The target is the 2-O-methyltransferase NoeI from Bacteroidota, or possibly one domain of it. The site spans several strands, a helical segment and adjoining loops, where hydrophobic side chains lie among charged ones.

Target sequence: MNDKMLKRIIRKLKKYLGLIQVEQDLSVSGEVVLFDRNFSFHHKGSYLDTYSEIFNKQIYKFNPRSEKPIIIDCGANMGLSLLYFSLNYPNAKIFAFEPDNTVLPFLEKNIKSFGMKNVQLFKKAVWNNNEILKLYTDGGMGGSVVNNYNENQVPIEIEAIRLLDFIGDLHVDLLKMDIEGSEYGVIKDCESKLNQIDNLFVEYHSFIDREQKLDEILLLLKNNGFRYHLSQSYSRNSPFIDKDLVCESFDMAINIFAYK

The binder is a 118-residue nanobody with this starting sequence: QVQLQESGGGLVQPGGSLRLSCAASGSISSLNTMGWYRQVPGKERELVATIFGGAPLDFADSARGRFTISRGNAKNTVYLQMNNLKPEDTAVYYCWSSDLSNDYEETWGQGTQVTVSS

Predicted complex (target, then binder):
């Protein structure tokens, strides 16, 4: 009996005995009907988790102080956050940033499918400077830099915008920041304009190979008149002993809700 | 209503530089995108560069790396610094504004001629 056939038999027995849920391939792309429109996703597991956080738990819900709130969505991803904002704040002006070319086709399709007329999308990263970021990779994940001598690699170019400059004189009702590791540098650069922001959401990402900056972010927020609420987005079950990376390349993600 | 007035055009040799200025009259909101378009006779206007707040947003491929867009302290003036000019940069340059708070209403300047010739 080969291993493939044995695994099928075991799976059927576990399903019969109620010992496992039916496995699904959560890495697939696809579409779903959502609010009577097609929503496209690049990764089914990410869609399901993100939908639950945004729509079931409503983590981004806020009370706007103006009739036309300004929302800045840094890391719009496949657009579930944009859909939430568009549906719940139809008079808002929404500025969205997403640099990832693998996600952008899904995001653009969703903006069109739901007729999100109050969204302006920038295919740019938010950063602490206006520049083109170059990532050199030799098979590394997440854009790890591996320099082959003599520039034989074609870099991945990512346009970046200085968020401080973009904010300018705007009064921002909600700034959502989920940019996977650049949060401290960008928030620090924006310190002089934090007084222009009513509500600040930051998903802080901790990477095993980088210095943790959560304490510095919280101090910055405190010194600029914010109270904050923290909730875990991702953590290890037994942090003292579980040293392995569990989700992509980070060991913790913390949602920071900063308000005045 | 915003009104736009360009200045700084002229004749320059290849490799030279020019700085265009656009002065906005009236009150300009923080929700205005501003920028520059150019037009060669017989062709459509083409985007050169845009700015929102203090942040440069878009550049034509032909302008990237050679042109810089910036905003004055009072936000009523936008500058286009054009370096390493080439004959194909010869065009009428128009200042442009789009009011995001008023349905992206567009305003255009009258244009300033830039000629790159030896």
């Amino acid at each position: 009996m080969n291993d493939k056939m044995l695994k099928r038999i075991i799976r059927k027995l576990k399903k019969y005995l109620g010992l496992i849920q039916v496995e699904q391939d959560l890495s697939v792309s696809g579409e779903v009907v959502l609010f009577d429109r097609n929503f496209s996703f690049h990764h089914k597991g990410s869609y399901l988790d993100t939908y639950s956080e945004i729509f079931n738990k409503q983590i981004y819900k806020f009370n706007p102080r103006s009739e036309k709130p300004i929302i800045i969505d840094c890391g719009a991803n496949m657009g579930l956050s944009l859909l939430y904002f568009s549906l719940n704040y139809p008079n808002a002006k929404i500025f969205a940033f997403e640099p990832d070319n693998t996600v952008l086709p899904f995001l653009e399709k969703n903006i069109k499918s739901f007729g999100m007329k109050n969204v302006q999308l920038f295919k740019k990263a938010v950063w602490n400077n206006n520049e083109i970021l170059k990532l050199y990779t030799d098979g590394g994940m997440g854009g790890s830099v591996v320099n082959n001598y003599n520039e034989n690699q074609v870099p991945i170019e990512i346009e970046a915008i200085r968020l401080l400059d973009f904010i300018g004189d705007l009064h921002v009702d909600l700034l959502k920041m989920d940019i996977e590791g650049s949060e401290y540098g960008v928030i620090k650069d924006c310190e002089s304009k934090l007084n222009q922001i009513d509500n600040l959401f930051v998903e802080y990402h901790s990477f095993i190979d980088r210095e943790q900056k959560l304490d510095e972010i919280l101090l910055l927020l405190k010194n600029n008149g914010f109270r904050y609420h923290l909730s875990q987005s991702y953590s290890r079950n037994s942090p003292f002993i579980d040293k392995d990376l569990v989700c992509e390349s980070f060991d913790m993600a913390i949602n920071i809700f900063a308000y005045k | 209503q915003v009104q736009l007035q360009e200045s700084g055009g002229g004749l320059v040799q290849p490799g030279g530089s020019l700085r265009l200025s656009c002065a906005a009259s009236g009150s300009i909101s923080s929700l205005n995108t501003m920028g520059w378009y150019r037009q060669v006779p017989g062709k459509e206007r083409e985007l050169v560069a845009t700015i929102f707040g203090g942040a440069p947003l878009d550049f034509a491929d032909s302008a990237r790396g050679r042109f810089t867009i910036s905003r004055g302290n009072a936000k009523n003036t936008v500058y286009l610094q054009m370096n390493n000019l080439k004959p194909e940069d010869t065009a009428v340059y128009y200042c442009w504004s789009s009011d995001l708070s008023n349905d992206y209403e567009e305003t255009w300047g009258q244009g300033t001629q830039v000629t790159v010739s030896s």

Every structure and binding verdict here comes from prediction, not measurement. Numbering runs sequentially along each chain and follows no antibody scheme.

In the starting model, binder residues Leu31, Phe52 and Leu100 gather around target Phe95, while Phe52, Ala55 and Leu57 of CDR2 meet target Phe166. Framework residues Arg64 and Lys75 form salt bridges with target Glu159 and Asp169, respectively. Each mutant is compared with its parent, the best design so far.

The first mutant combines G54N in CDR2 with S98Q in CDR3, and the pair seems to help predicted binding. Binder Asn54 keeps the glycine's backbone hydrogen bond to target Asp165 and adds packing against that residue. Binder position 98 makes no lasting contact as either serine or glutamine. The added packing is a plausible cause, but neither replacement is tested alone. Both are carried forward.

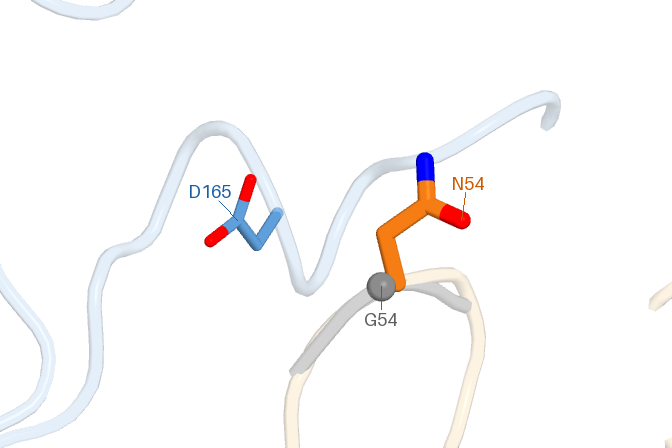
G54N is shown beside target Asp165, with the old side chain gray, the new one orange and the target blue. Each close-up shows one of several predicted models, with close polar atoms joined by dashes; the discussion ignores those that don't recur across predictions.

For L100D in CDR3, predicted affinity declines steeply from the parent. Binder Leu100 rests against target Lys93 and Phe95, whereas the aspartate mutant cannot be placed reliably on the target. A carboxylate is probably costly to strip of water beside an aromatic ring, even with a lysine nearby. Leucine stays.

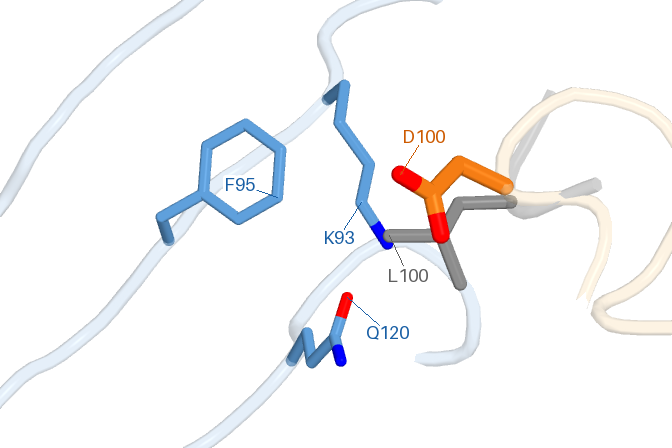
L100D is shown with target Lys93, Phe95 and Gln120.

Under A55V and L100F together, expected affinity goes down sharply. In the parent, binder Ala55 fits against target Ile161, Asp165 and Phe166, and binder Leu100 against target Lys93 and Phe95. The mutant has no dependable binding pose. Both replacements stay hydrophobic but add bulk, so crowding is a reasonable inference, though it cannot be assigned to either one. Neither is kept.

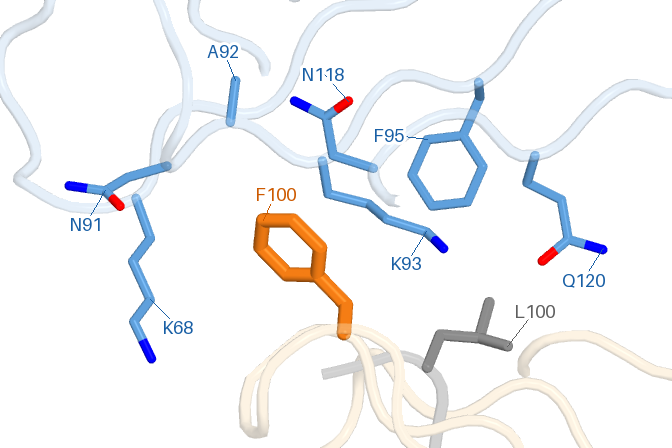
L100F is shown among target residues including Lys93, Phe95 and Gln120.

For L31Y in CDR1 with P56L in CDR2, the computed verdict is strongly unfavorable. Binder Leu31 lies against target Phe95 and Leu170, while binder Pro56 only grazes target Asn130 and Ile161. The mutant's placement is too uncertain to show new contacts. Tyrosine may be too large for the leucine's niche, or losing proline may loosen CDR2. The parent is retained.

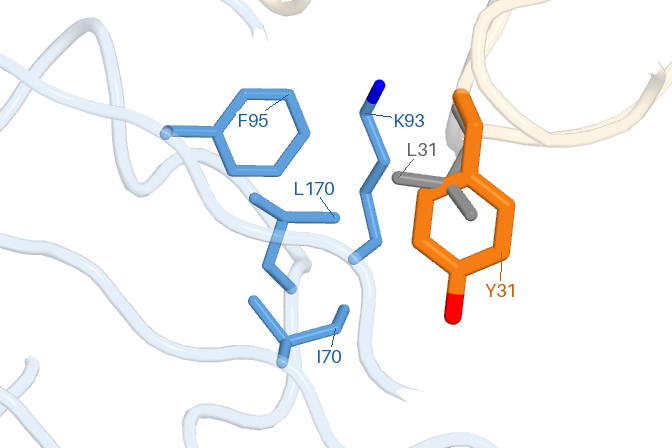
L31Y is shown with target Ile70, Lys93, Phe95 and Leu170.

When P56R is applied alone, binding is expected to weaken greatly. No reliable complex emerges, and the proline's faint contact with target Asn130 and Ile161 does not explain so large a loss. Proline restricts the backbone and may hold CDR2 in shape, which would also fit the preceding mutant. Binder Pro56 stays.

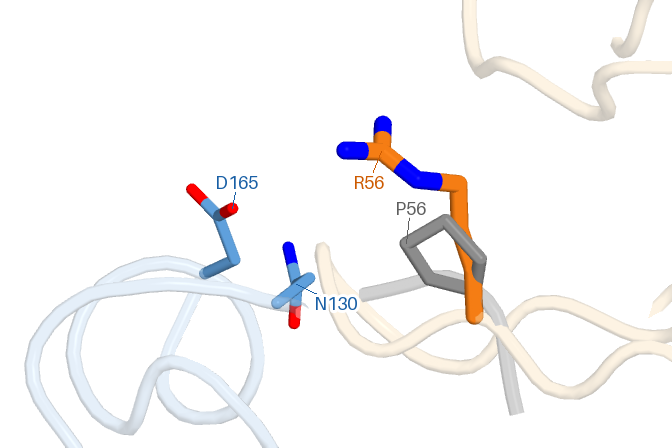
P56R is overlaid on the parent's pose, near target Asn130 and Asp165.

In CDR2, G53N is predicted to benefit binding. The glycine only brushes target Asp165 and Phe166, but the asparagine hydrogen-bonds to the backbone of target Phe166 and Ile167 and rests on Gly168. Binder Leu31 also gains contact with target Lys93. The amide appears to satisfy exposed backbone groups where the target's helix gives way to a loop. This mutant becomes the parent.

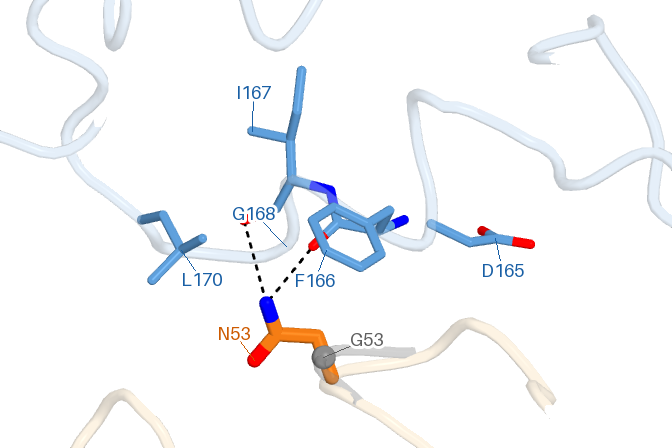
G53N is shown with target Asp165 through Gly168 and Leu170.

Further along CDR2, L57N seems to hurt predicted binding. Binder Leu57 leans on target Phe122 and makes a backbone hydrogen bond to target Lys124. Asparagine preserves both interactions and also lies against that lysine, so lost contacts do not explain the result. A polar amide may simply be a poorer neighbor for the phenyl ring. Leucine is kept.

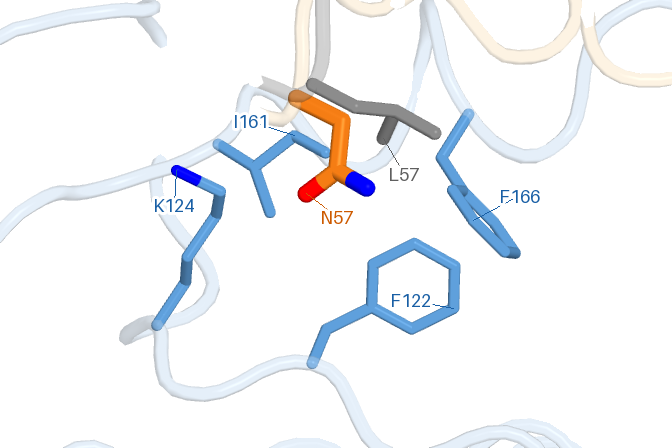
L57N is shown with target Phe122, Lys124, Ile161 and Phe166.

With A55S, modelled affinity declines from the parent. The serine still meets target Asp165 and Phe166 but loses the alanine's contact with target Ile161. Since only a hydroxyl is added, this largely hydrophobic spot seems intolerant of even a little extra size or polarity. Alanine remains.

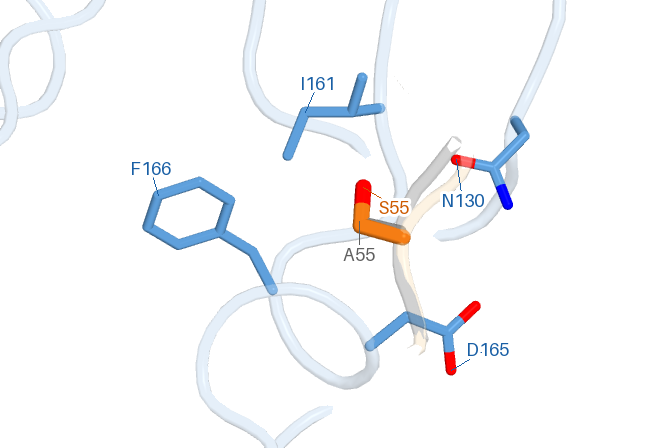
A55S is shown with target Asn130, Ile161, Asp165 and Phe166.

Under S30G in CDR1 and F52M in CDR2, computed affinity goes down. Binder position 30 skims target Leu170 before and after. Binder Met52 keeps the phenylalanine's contacts with target Phe95 and Phe166 but not Leu170. Elsewhere, binder Leu31 loses target Lys93 and binder Asn53 loses its bond to target Ile167, although binder Leu100 gains target Gln120. Loss of the aromatic ring may unsettle its neighbors, but an effect of the flexible glycine cannot be excluded. The pair is dropped.

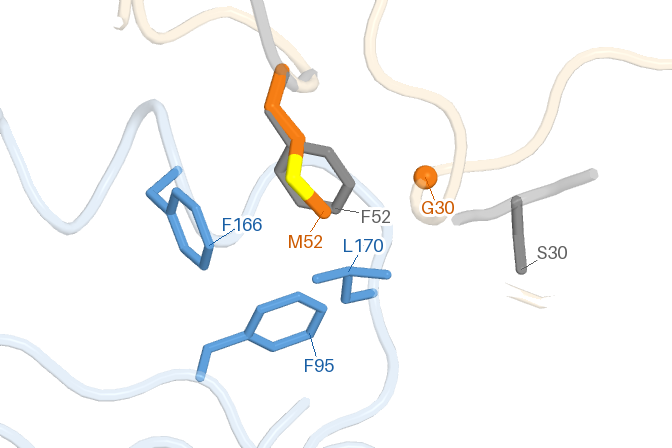
F52M and S30G are shown with target Phe95, Phe166 and Leu170.

For F52W with N53T, the predicted verdict is heavily unfavorable. In the parent, binder Phe52 sits among target Phe95, Phe166 and Leu170, and binder Asn53 bonds to the adjacent target backbone. The mutant finds no trustworthy pose. The indole may be too large, or threonine too short to make the same bonds, and the two effects cannot be separated. The parent stands.

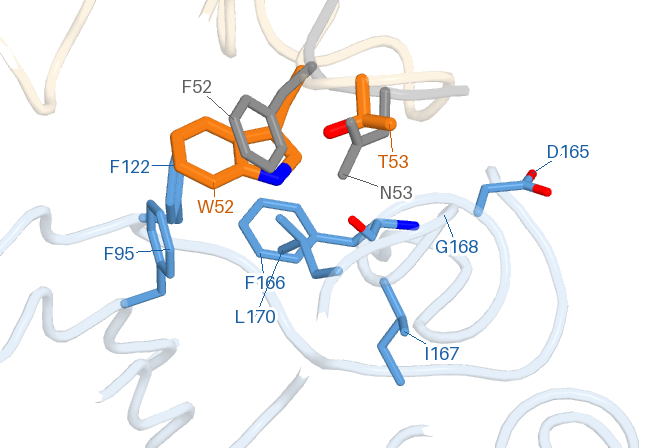
F52W and N53T are overlaid on the parent's pose, near target residues including Phe95, Phe166, Ile167 and Leu170.

When S30F is applied, binding is expected to remain about the same. The ring settles against target Leu170, which the serine hardly reaches, but binder Leu100 loses contact with target Phe95. The gain and the loss may cancel, and the replacement is not adopted.

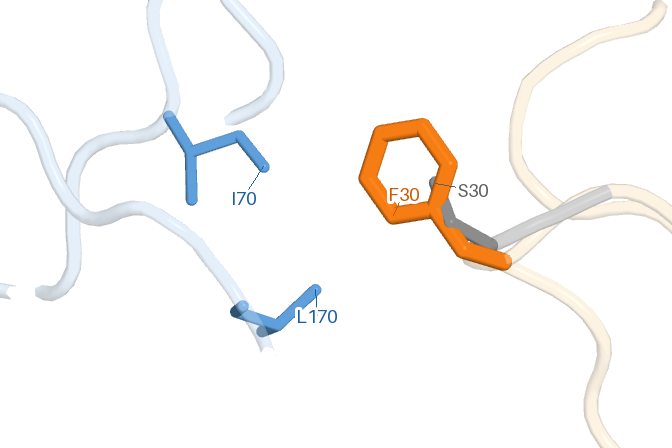
S30F is shown with target Ile70 and Leu170.

In CDR2, N54Y is predicted to be roughly neutral for binding. Tyrosine retains the asparagine's backbone hydrogen bond and packing with target Asp165, and extends to target Gly168. The position evidently has room for a ring, but the extra contact brings no clear advantage. Binder Asn54 stays.

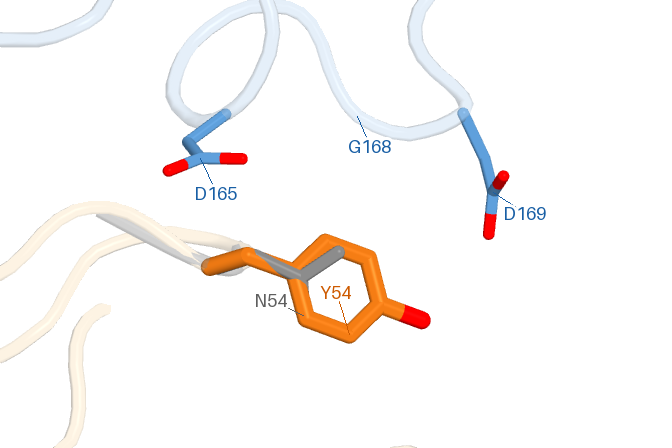
N54Y is shown with target Asp165, Gly168 and Asp169.

The replacement A55K seems to hurt predicted binding severely. Alanine nestles against target Ile161, Asp165 and Phe166, while the lysine mutant yields no credible complex despite the nearby acidic residue. Together with the serine mutant and the valine-containing pair, this suggests a space best filled by a methyl group. The parent is unchanged.

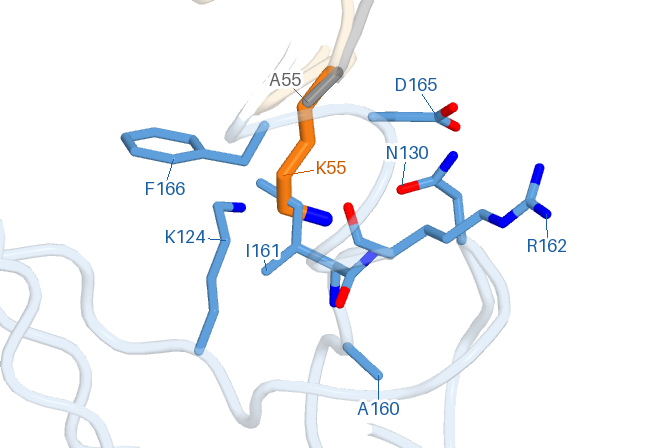
A55K is overlaid on the parent's pose, among target residues including Ile161, Arg162, Asp165 and Phe166.

With N53F, modelled affinity falls below that of the parent. The ring lies across target Gly168, Asp169 and Leu170, but the asparagine's hydrogen bonds to the backbone of target Phe166 and Ile167 disappear. Broader packing apparently does not repay the loss of these polar interactions, and asparagine is retained.

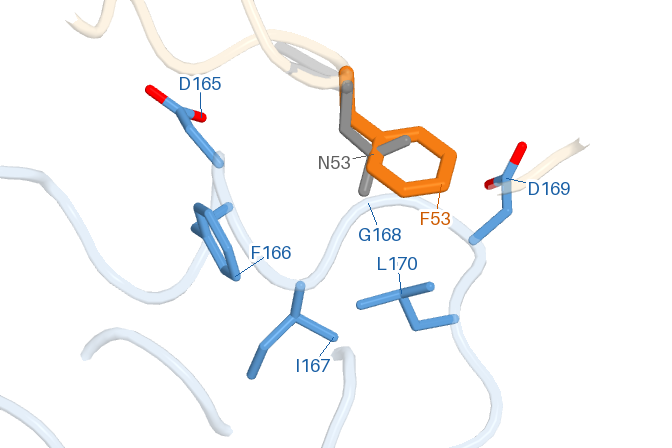
N53F is shown with target Asp165 through Leu170.

Under D58F in CDR2, expected affinity goes down. Binder Asp58 forms a salt bridge with target Lys124, whereas phenylalanine finds no stable partner on the target. The lost charge pairing is the likely cause, and aspartate stays.

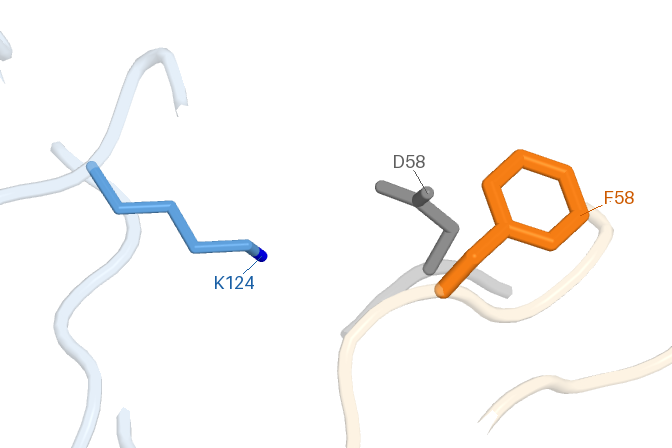
D58F is shown with target Lys124.

The best design overall carries G53N, G54N and S98Q. Its interface is modelled with confidence, and it is predicted to bind far better than the starting nanobody.

Final sequence: QVQLQESGGGLVQPGGSLRLSCAASGSISSLNTMGWYRQVPGKERELVATIFNNAPLDFADSARGRFTISRGNAKNTVYLQMNNLKPEDTAVYYCWSQDLSNDYEETWGQGTQVTVSS

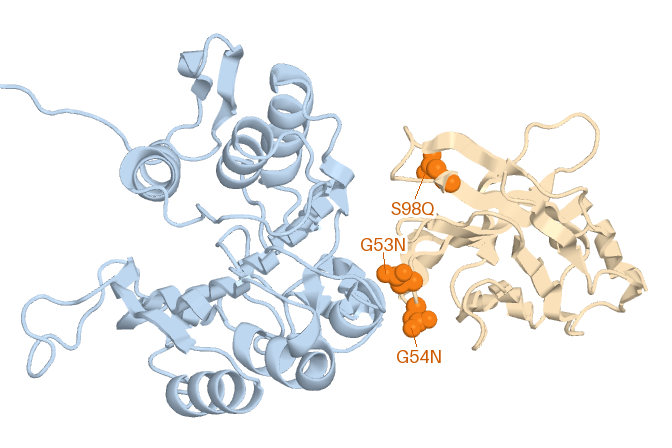
The final complex is shown with the target pale blue, the binder pale orange and the side chains changed by G53N, G54N and S98Q as orange spheres.

The predictions favor a binder that covers the hydrophobic surface of target Phe95, Phe122, Phe166 and Leu170 and bonds to its polar rim, chiefly through CDR2. On the binder, the preferred nonpolar set is Leu31, Phe52, Ala55, Leu57 and Leu100, with Pro56 probably shaping the loop, although the evidence at positions 31 and 52 comes only from paired replacements. Position 53 does best with an amide that reaches the target backbone. Position 54 bonds through its own backbone and accepts asparagine or tyrosine, while position 30 accepts serine or phenylalanine. An acidic residue at binder position 58 suits target Lys124, and the framework salt bridges from Arg64 and Lys75 persist but are untested.

The predictions disfavor enlarging binder Ala55, placing polar side chains at positions 57 or 100, removing Pro56, and trading the hydrogen bonds of Asn53 or the salt bridge of Asp58 for a hydrophobic ring.